The target is a MobA/VirD2-like nuclease domain-containing protein from Ruminococcus.

Target sequence: MAKVDVIRNTYGGLRYLRNALNYVTDERALNVWGYGVNPYDVNMAYNQMLATRQYFGKVSGNPLLHIVIAYDITVQDLATAARYGDFGARFFAERFQLLYCTHEKDFEYGHFHTHIIINAVSFVDGYMIQSGPEEMRAYCDYLETMIGQKCDFEFDNKATYNR

Starting minibinder: MAPPMSFAELLRQLKVMLIFAVVYKDDPEMAEELKHAIKSWARQAKKAAKTEEDKEALRKMLEEFAGIFGDEEFKEELEEIVE

In silico complex, binder last:
């Protein structure tokens, strides 16, 4: 079973978007990619997300959604984890800028996992991303179809980059 | 290991770049970087275009970019990409 951690309680506004991008792309990050952003330059990716917010006049609300897909032991290699991560990221990419990467086993997760940092403001229409239980159940159903594993989600407010 | 992108996905990248261009059009250093990126992605989108509808959508997108910067040389470069 894959576990999807949904991190949406952020403070301090836009600095948390920069902090989240820097946190997930540290020395642990493998296969960094993105949609609607420059995946090779995290500072540019941040500025691209800010521009969307400025363009639509969005000055309040949560700046990001942070998704972690923690795969089970059946994912044994980076190429598989990266492919599943891209499936997970593409769900959001039609409407939202995002950056994602793969981490191996670390102090937070015992197996391969994908981090996805998603701009909360849509580049399509400026509407804010919705991440309630219904939306996250739909995401998990989509992900089950794409990776062939049962998926469940949990809301998590313990983002370390918020502290 | 960059995942491959379809024409629709490449056009979406260009649409997001259009927003960035509008916000930063008056920053000379950023504008030059944007023009280079736009041309690069436009060439990729042209190669991925398969139908006349794809080509027309790309042409319309690049006309919007040309209107943002007021740069006749850049406009001509974009027109050459879609020919």
């Amino acid at each position: 079973m894959a576990k999807v951690d949904v991190i949406r309680n952020t403070y301090g506004g836009l600095r948390y978007l920069r902090n989240a991008l820097n946190y997930v792309t540290d020395e642990r990050a493998l296969n960094v990619w993105g949609y609607g952003v420059n995946p090779y330059d995290v500072n540019m990716a941040y500025n691209q997300m800010l521009a969307t917010r400025q363009y639509f006049g969005k000055v309040s609300g949560n700046p990001l959604l942070h998704i972690v897909i923690a795969y089970d032991i059946t994912v044994q290699d980076l190429a598989t984890a990266a492919r599943y991560g891209d499936f997970g990221a593409r769900f959001f990419a039609e409407r939202f800028q995002l950056l994602y990467c793969t981490h191996e086993k670390d102090f937070e997760y015992g197996h391969f996992h994908t981090h996805i940092i998603i701009n909360a403001v849509s580049f399509v229409d400026g509407y804010m991303i919705q991440s309630g239980p219904e939306e996250m159940r739909a995401y998990c159903d989509y992900l089950e179809t794409m990776i062939g594993q049962k998926c469940d989600f949990e809301f998590d407010n313990k983002a370390t980059y918020n502290r | 290991m960059a995942p491959p992108m379809s024409f629709a996905e490449l056009l979406r990248q260009l649409k997001v770049m259009l927003i960035f261009a509008v916000v930063y059009k008056d920053d000379p250093e950023m504008a030059e970087e944007l023009k280079h990126a736009i041309k690069s992605w436009a060439r990729q989108a042209k190669k991925a275009a398969k139908t006349e509808e794809d080509k027309e959508a790309l042409r319309k997108m690049l006309e919007e970019f040309a209107g943002i910067f007021g740069d006749e040389e850049f406009k001509e470069e974009l027109e050459e990409i879609v020919e």

All structures and binding effects here are model predictions, so experiments could show something different.

The first design swaps V to H at position 16 and I to V at position 19, both in the binder's first helix. In the starting baseline, V16 rests against target G36, Q97 and F123, and I19 against Y55 and F123. The pair is predicted to bind far more weakly and is dropped. No reliable pose emerges, so crowding by the polar histidine and lost packing from the shorter valine are only possible explanations.

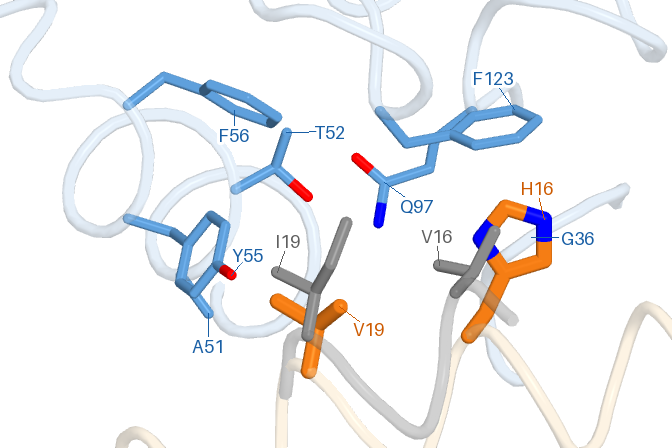
V to H at 16 and I to V at 19, with old side chains gray, new ones orange and target residues, including Y55, Q97 and F123, blue. Only one of the repeated predictions is pictured each time, with dashes for its possible hydrogen bonds; a bond that most other predictions lack is treated as absent in the text.

Next come P to L at position 4, in the N-terminal loop, and V to Q at position 23, in the first helix. The P4 backbone hydrogen-bonds to target R90, while V23 contacts target A51, Q54 and Y55. These swaps are expected to hurt, and the baseline stands. L4 keeps the bond and Q23 adds one to the A51 backbone, but binder positions 22 and 23 both lose Y55. That nonpolar contact may be worth more than the added bond.

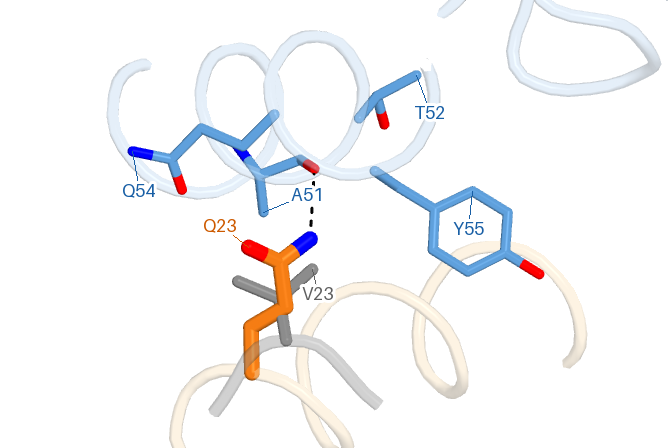
V to Q at 23, beside target A51, Q54 and Y55.

Another design pairs V to I at position 22 with A to S at position 37. V22 leans on target Y55, while A37, in the second helix, has no stable target contact. Predicted binding is tighter, making this the new baseline. I22 still meets Y55 and S37 stays off the interface. The larger isoleucine may cover the ring better, though neither swap is tested alone.

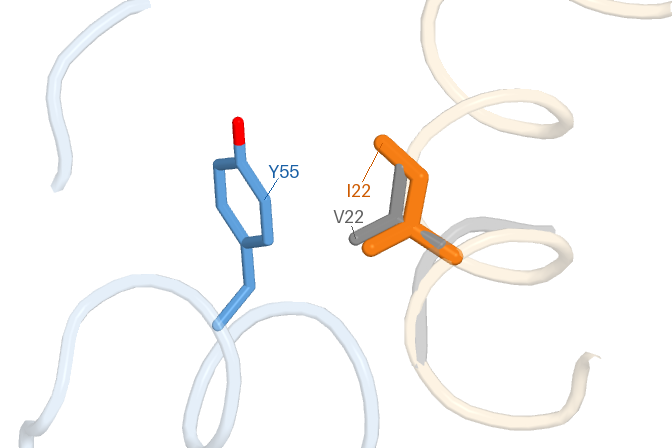
V to I at 22, beside target Y55.

M to F at position 1 replaces a loop residue with no lasting hold on the target. The swap is expected to help and joins the baseline. F1 settles among target N31, W33, A82 and Y100, where its ring probably anchors the chain end. Binder R12 also gains a hydrogen bond to the target A93 backbone, and binder E33 reaches target M44.

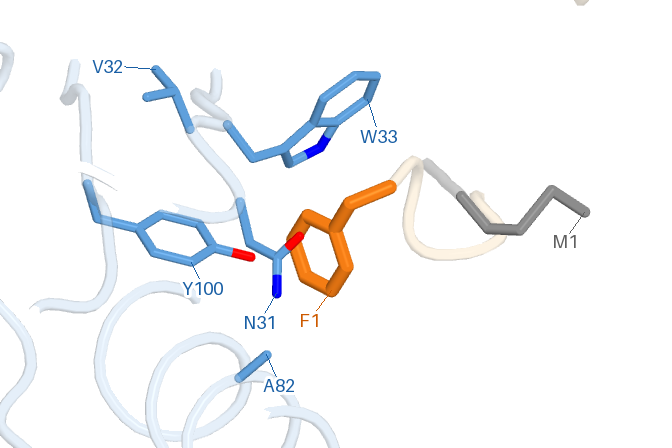
M to F at 1, among target N31, W33, A82 and Y100.

F to L at position 1 alters that same contact, together with P to E at position 3, where proline lies against target W33 and D86. This design is predicted to bind more weakly and is set aside. L1 only grazes the target. E3 forms a salt bridge with target R83 and backbone hydrogen bonds to D86 and R90, but binder P4 and R12 lose their hydrogen bonds. The new polar contacts apparently cannot replace the aromatic packing.

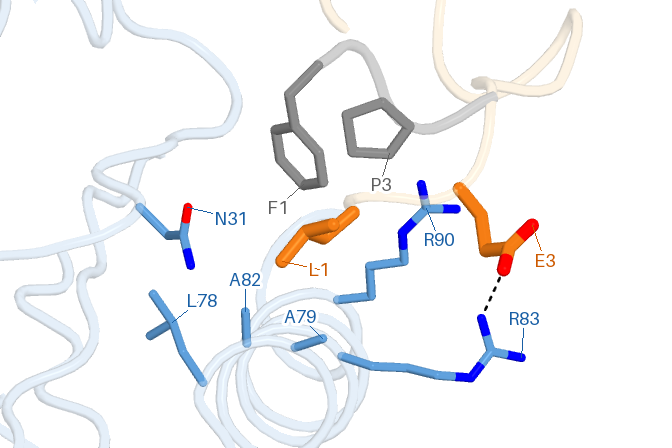
F to L at 1 and P to E at 3 near target A82, R83 and R90, with the old binder overlaid on the new pose.

The next swaps are A to K at position 2, which touches target W33, and I to V at position 22, which touches target Y55. Together they are expected to hurt, so neither stays. K2 keeps W33 and hydrogen-bonds to target Y40, but binder F1 shifts from target W33 and Y100 toward D86. Either that shift or the smaller valine on Y55 could be responsible.

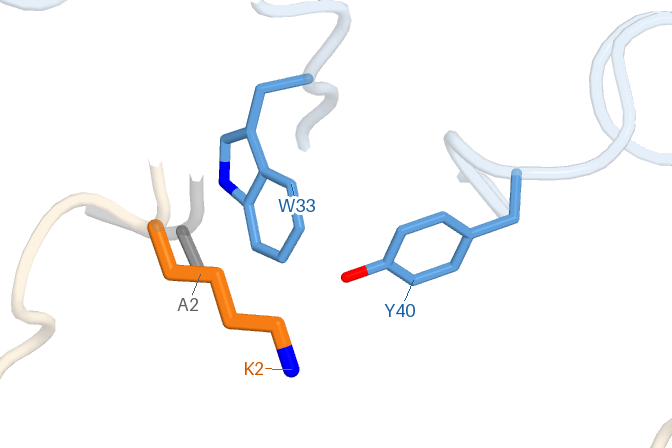
A to K at 2, beside target W33 and Y40.

Q to T at position 13 changes a first-helix residue that hydrogen-bonds to the backbone of target G36 and V37. Predicted binding is about the same, and the baseline keeps Q13. T13 loses both bonds and only brushes G36, so the contacts do not explain the tolerance.

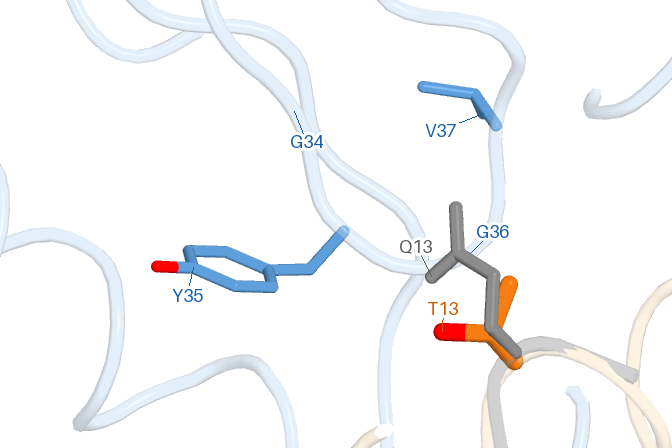
Q to T at 13, near target Y35, G36 and V37.

Q to E at position 13 revisits those backbone bonds, alongside I to F at position 22, on target Y55. Little change in binding is expected, and neither is adopted. E13 contacts target Y35 and still bonds to G36, while F22 stays on Y55. Both seem able to fill much the same roles as their predecessors.

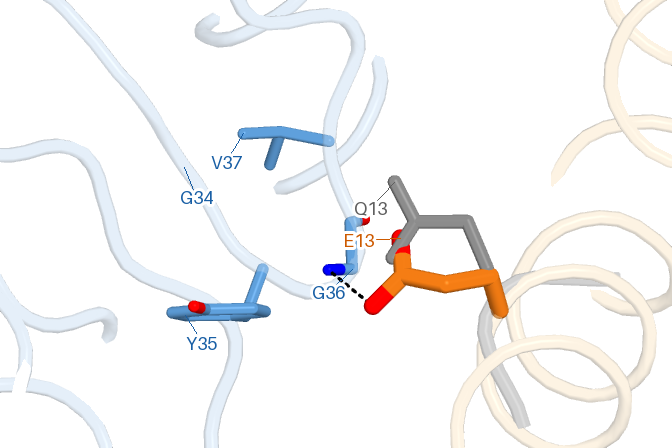
Q to E at 13, near target Y35, G36 and V37.

P to G at position 3 comes with F to L at position 20. In the baseline, P3 sits on target W33 and D86, and F20 spans M44, N47, Q48 and A51 of a target helix. The design is predicted to bind much more weakly and is discarded. L20 reaches only Q48. G3 makes a backbone hydrogen bond to target R90, but the loop rearranges and binder F1 leaves target A82 and Y100. A floppier loop and reduced helix coverage may both contribute.

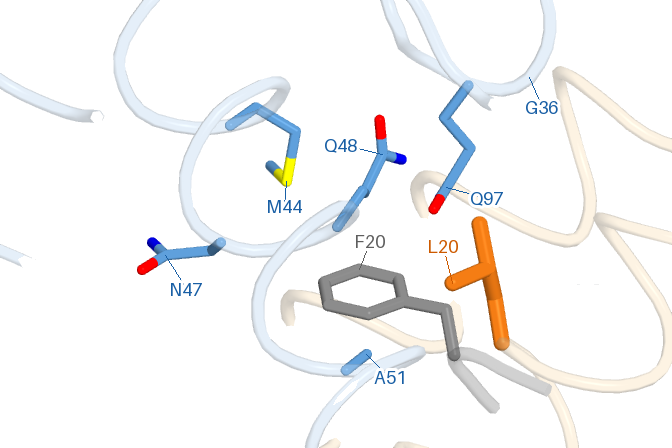
F to L at 20, facing target M44, N47, Q48 and A51.

V to L at position 16 and V to I at position 23 each add one carbon. V16 faces target G36, Q97 and F123, and V23 faces A51, Q54 and Y55. The combination is expected to hurt badly, so both valines remain. L16 keeps its neighbors, but I23 loses Y55, binder I19 loses F123, and binder R12 loses its bond to target A93. Extra bulk at one or both sites may prop the helix away from the target.

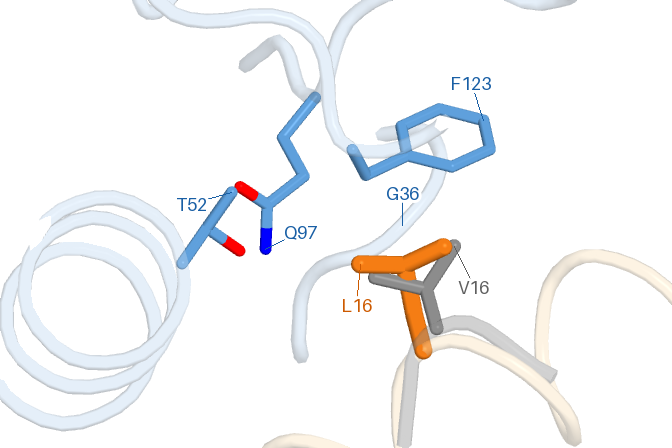
V to L at 16, among target G36, Q97 and F123.

In the second helix, M to L at position 30 replaces a contact with target M44 and N47. Predicted binding hardly moves, and M30 stays. L30 just skims M44, and binder R12 loses its bond to target A93, suggesting that neither interaction contributes much.

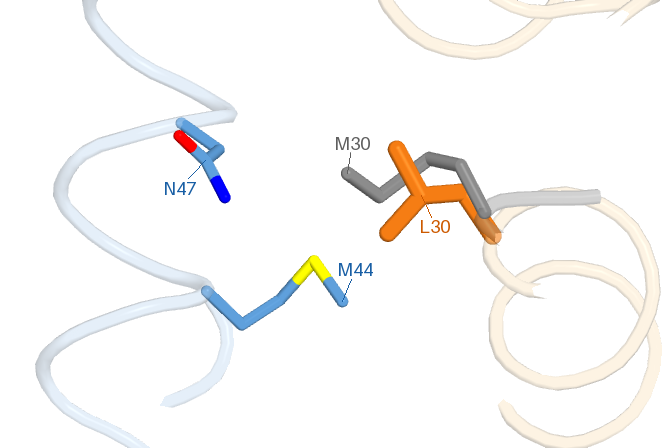
M to L at 30, beside target M44 and N47.

R to F at position 12 is combined with F to R at position 20. R12 bonds to the target A93 backbone and lies along E94 and F123, while F20 covers target M44, N47, Q48 and A51. Far weaker binding is predicted, and the baseline holds. There is no dependable pose to inspect, though burying a charge in place of the F20 ring is plausibly costly.

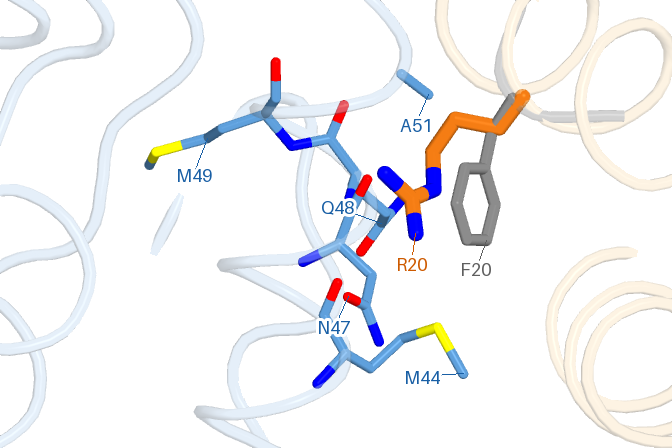
F to R at 20, overlaid on the baseline pose near target M44, Q48 and A51.

Two second-helix swaps follow, L to T at position 34 and W to F at position 41. L34 has no stable target contact, and W41 touches target W33. This design is predicted to bind more tightly and becomes the baseline. Neither new residue holds the target, but binder Y24 gains a hydrogen bond to the target N47 backbone, and binder E33 gains one to target N38. Meanwhile binder F20 loses target M44 and N47, and binder R12 loses its backbone partner. The smaller side chains may let the helices settle differently.

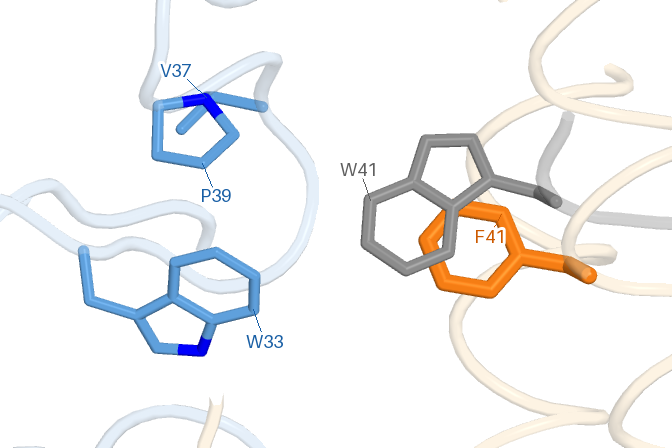
W to F at 41, near target W33, V37 and P39.

On this baseline, Q to T at position 13 returns with K to A at position 35. Q13 touches target Y35 and bonds to the G36 backbone, while binder K35 is off the interface. The pair is expected to hurt and is not kept. Neither replacement engages the target, binder M5 loses Y35, and the new Y24 and E33 bonds vanish, although F20 regains its earlier contacts. Since T13 was neutral before, the cause could be A35 or a greater reliance on Q13 in this baseline.

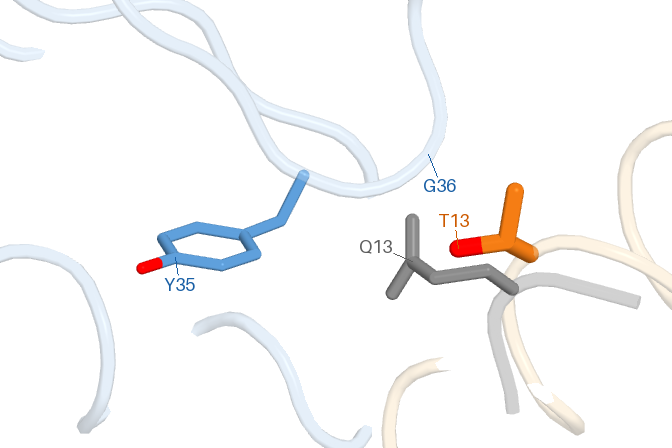
Q to T at 13, beside target Y35 and G36.

M to L at position 30 also recurs, with the methionine now touching only target M44. The design is predicted to bind about as well, leaving the baseline unchanged. L30 keeps that contact, so either nonpolar side chain seems adequate.

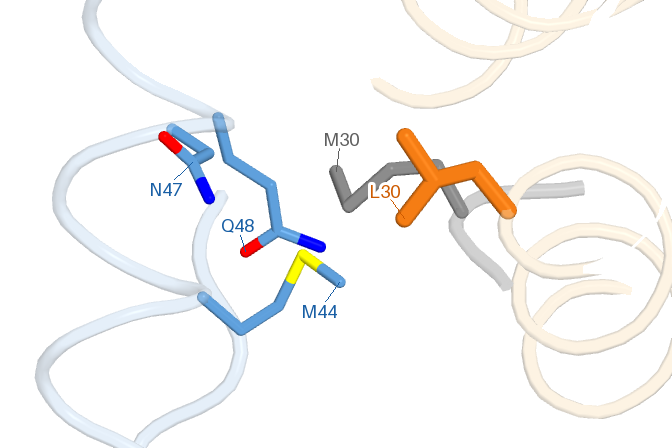
M to L at 30, near target M44, N47 and Q48.

P to L at position 3 removes the proline from target W33 and D86. No real effect on binding is expected, and P3 stays. L3 makes a backbone hydrogen bond to target R90, while binder F1 trades target W33 and Y100 for L78 and A79. This alternative nonpolar patch may offset the losses.

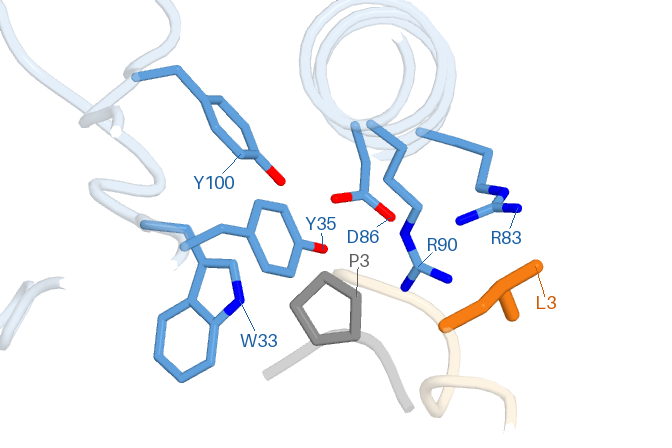
P to L at 3, near target W33, D86 and R90.

A to P at position 2 is paired with S to I at position 40. A2 rests on target W33, and S40, in the second helix, has no lasting target contact. Predicted binding is essentially level, and neither is carried forward. P2 still meets W33 and I40 stays clear, which probably explains the tie.

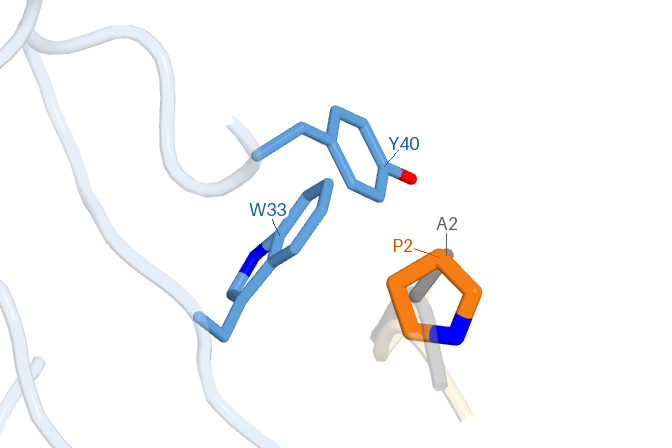
A to P at 2, beside target W33 and Y40.

The best design overall carries M to F at position 1, V to I at 22, L to T at 34, A to S at 37 and W to F at 41. It is predicted to bind far more tightly than the start, with a confidently modelled interface.

Final sequence: FAPPMSFAELLRQLKVMLIFAIVYKDDPEMAEETKHSIKSFARQAKKAAKTEEDKEALRKMLEEFAGIFGDEEFKEELEEIVE

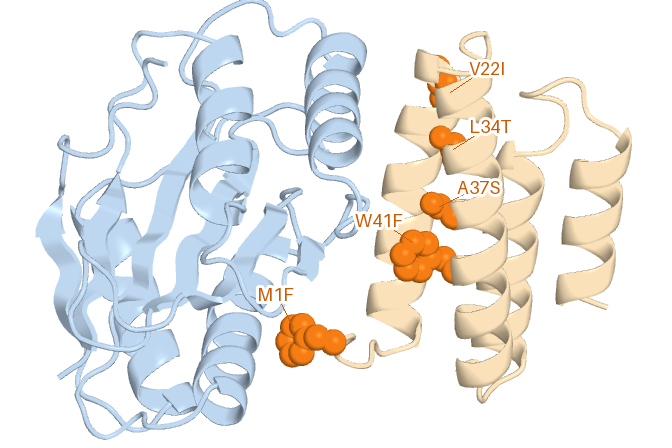
The final complex, with the target pale blue, the binder pale orange and side chains that differ from the start as orange spheres.

Against this target, the predictions favor a closely fitted nonpolar helix face: binder V16, I19, F20, I22 and V23 over target G36, Q48, A51, Y55 and F123. They also favor an aromatic ring at binder position 1, near target W33 and Y100, the only gain traced to a single swap. Polar contacts border this core, from binder E9 to target R90, Q13 to G36, Y24 to N47 and E33 to N38. Binder positions 2, 3 and 30 tolerate some other nonpolar residues. The changes to avoid, all judged from paired swaps, are larger or polar side chains at 16 and 23, loss of the ring at 1 or 20, and charge or glycine near the N-terminus.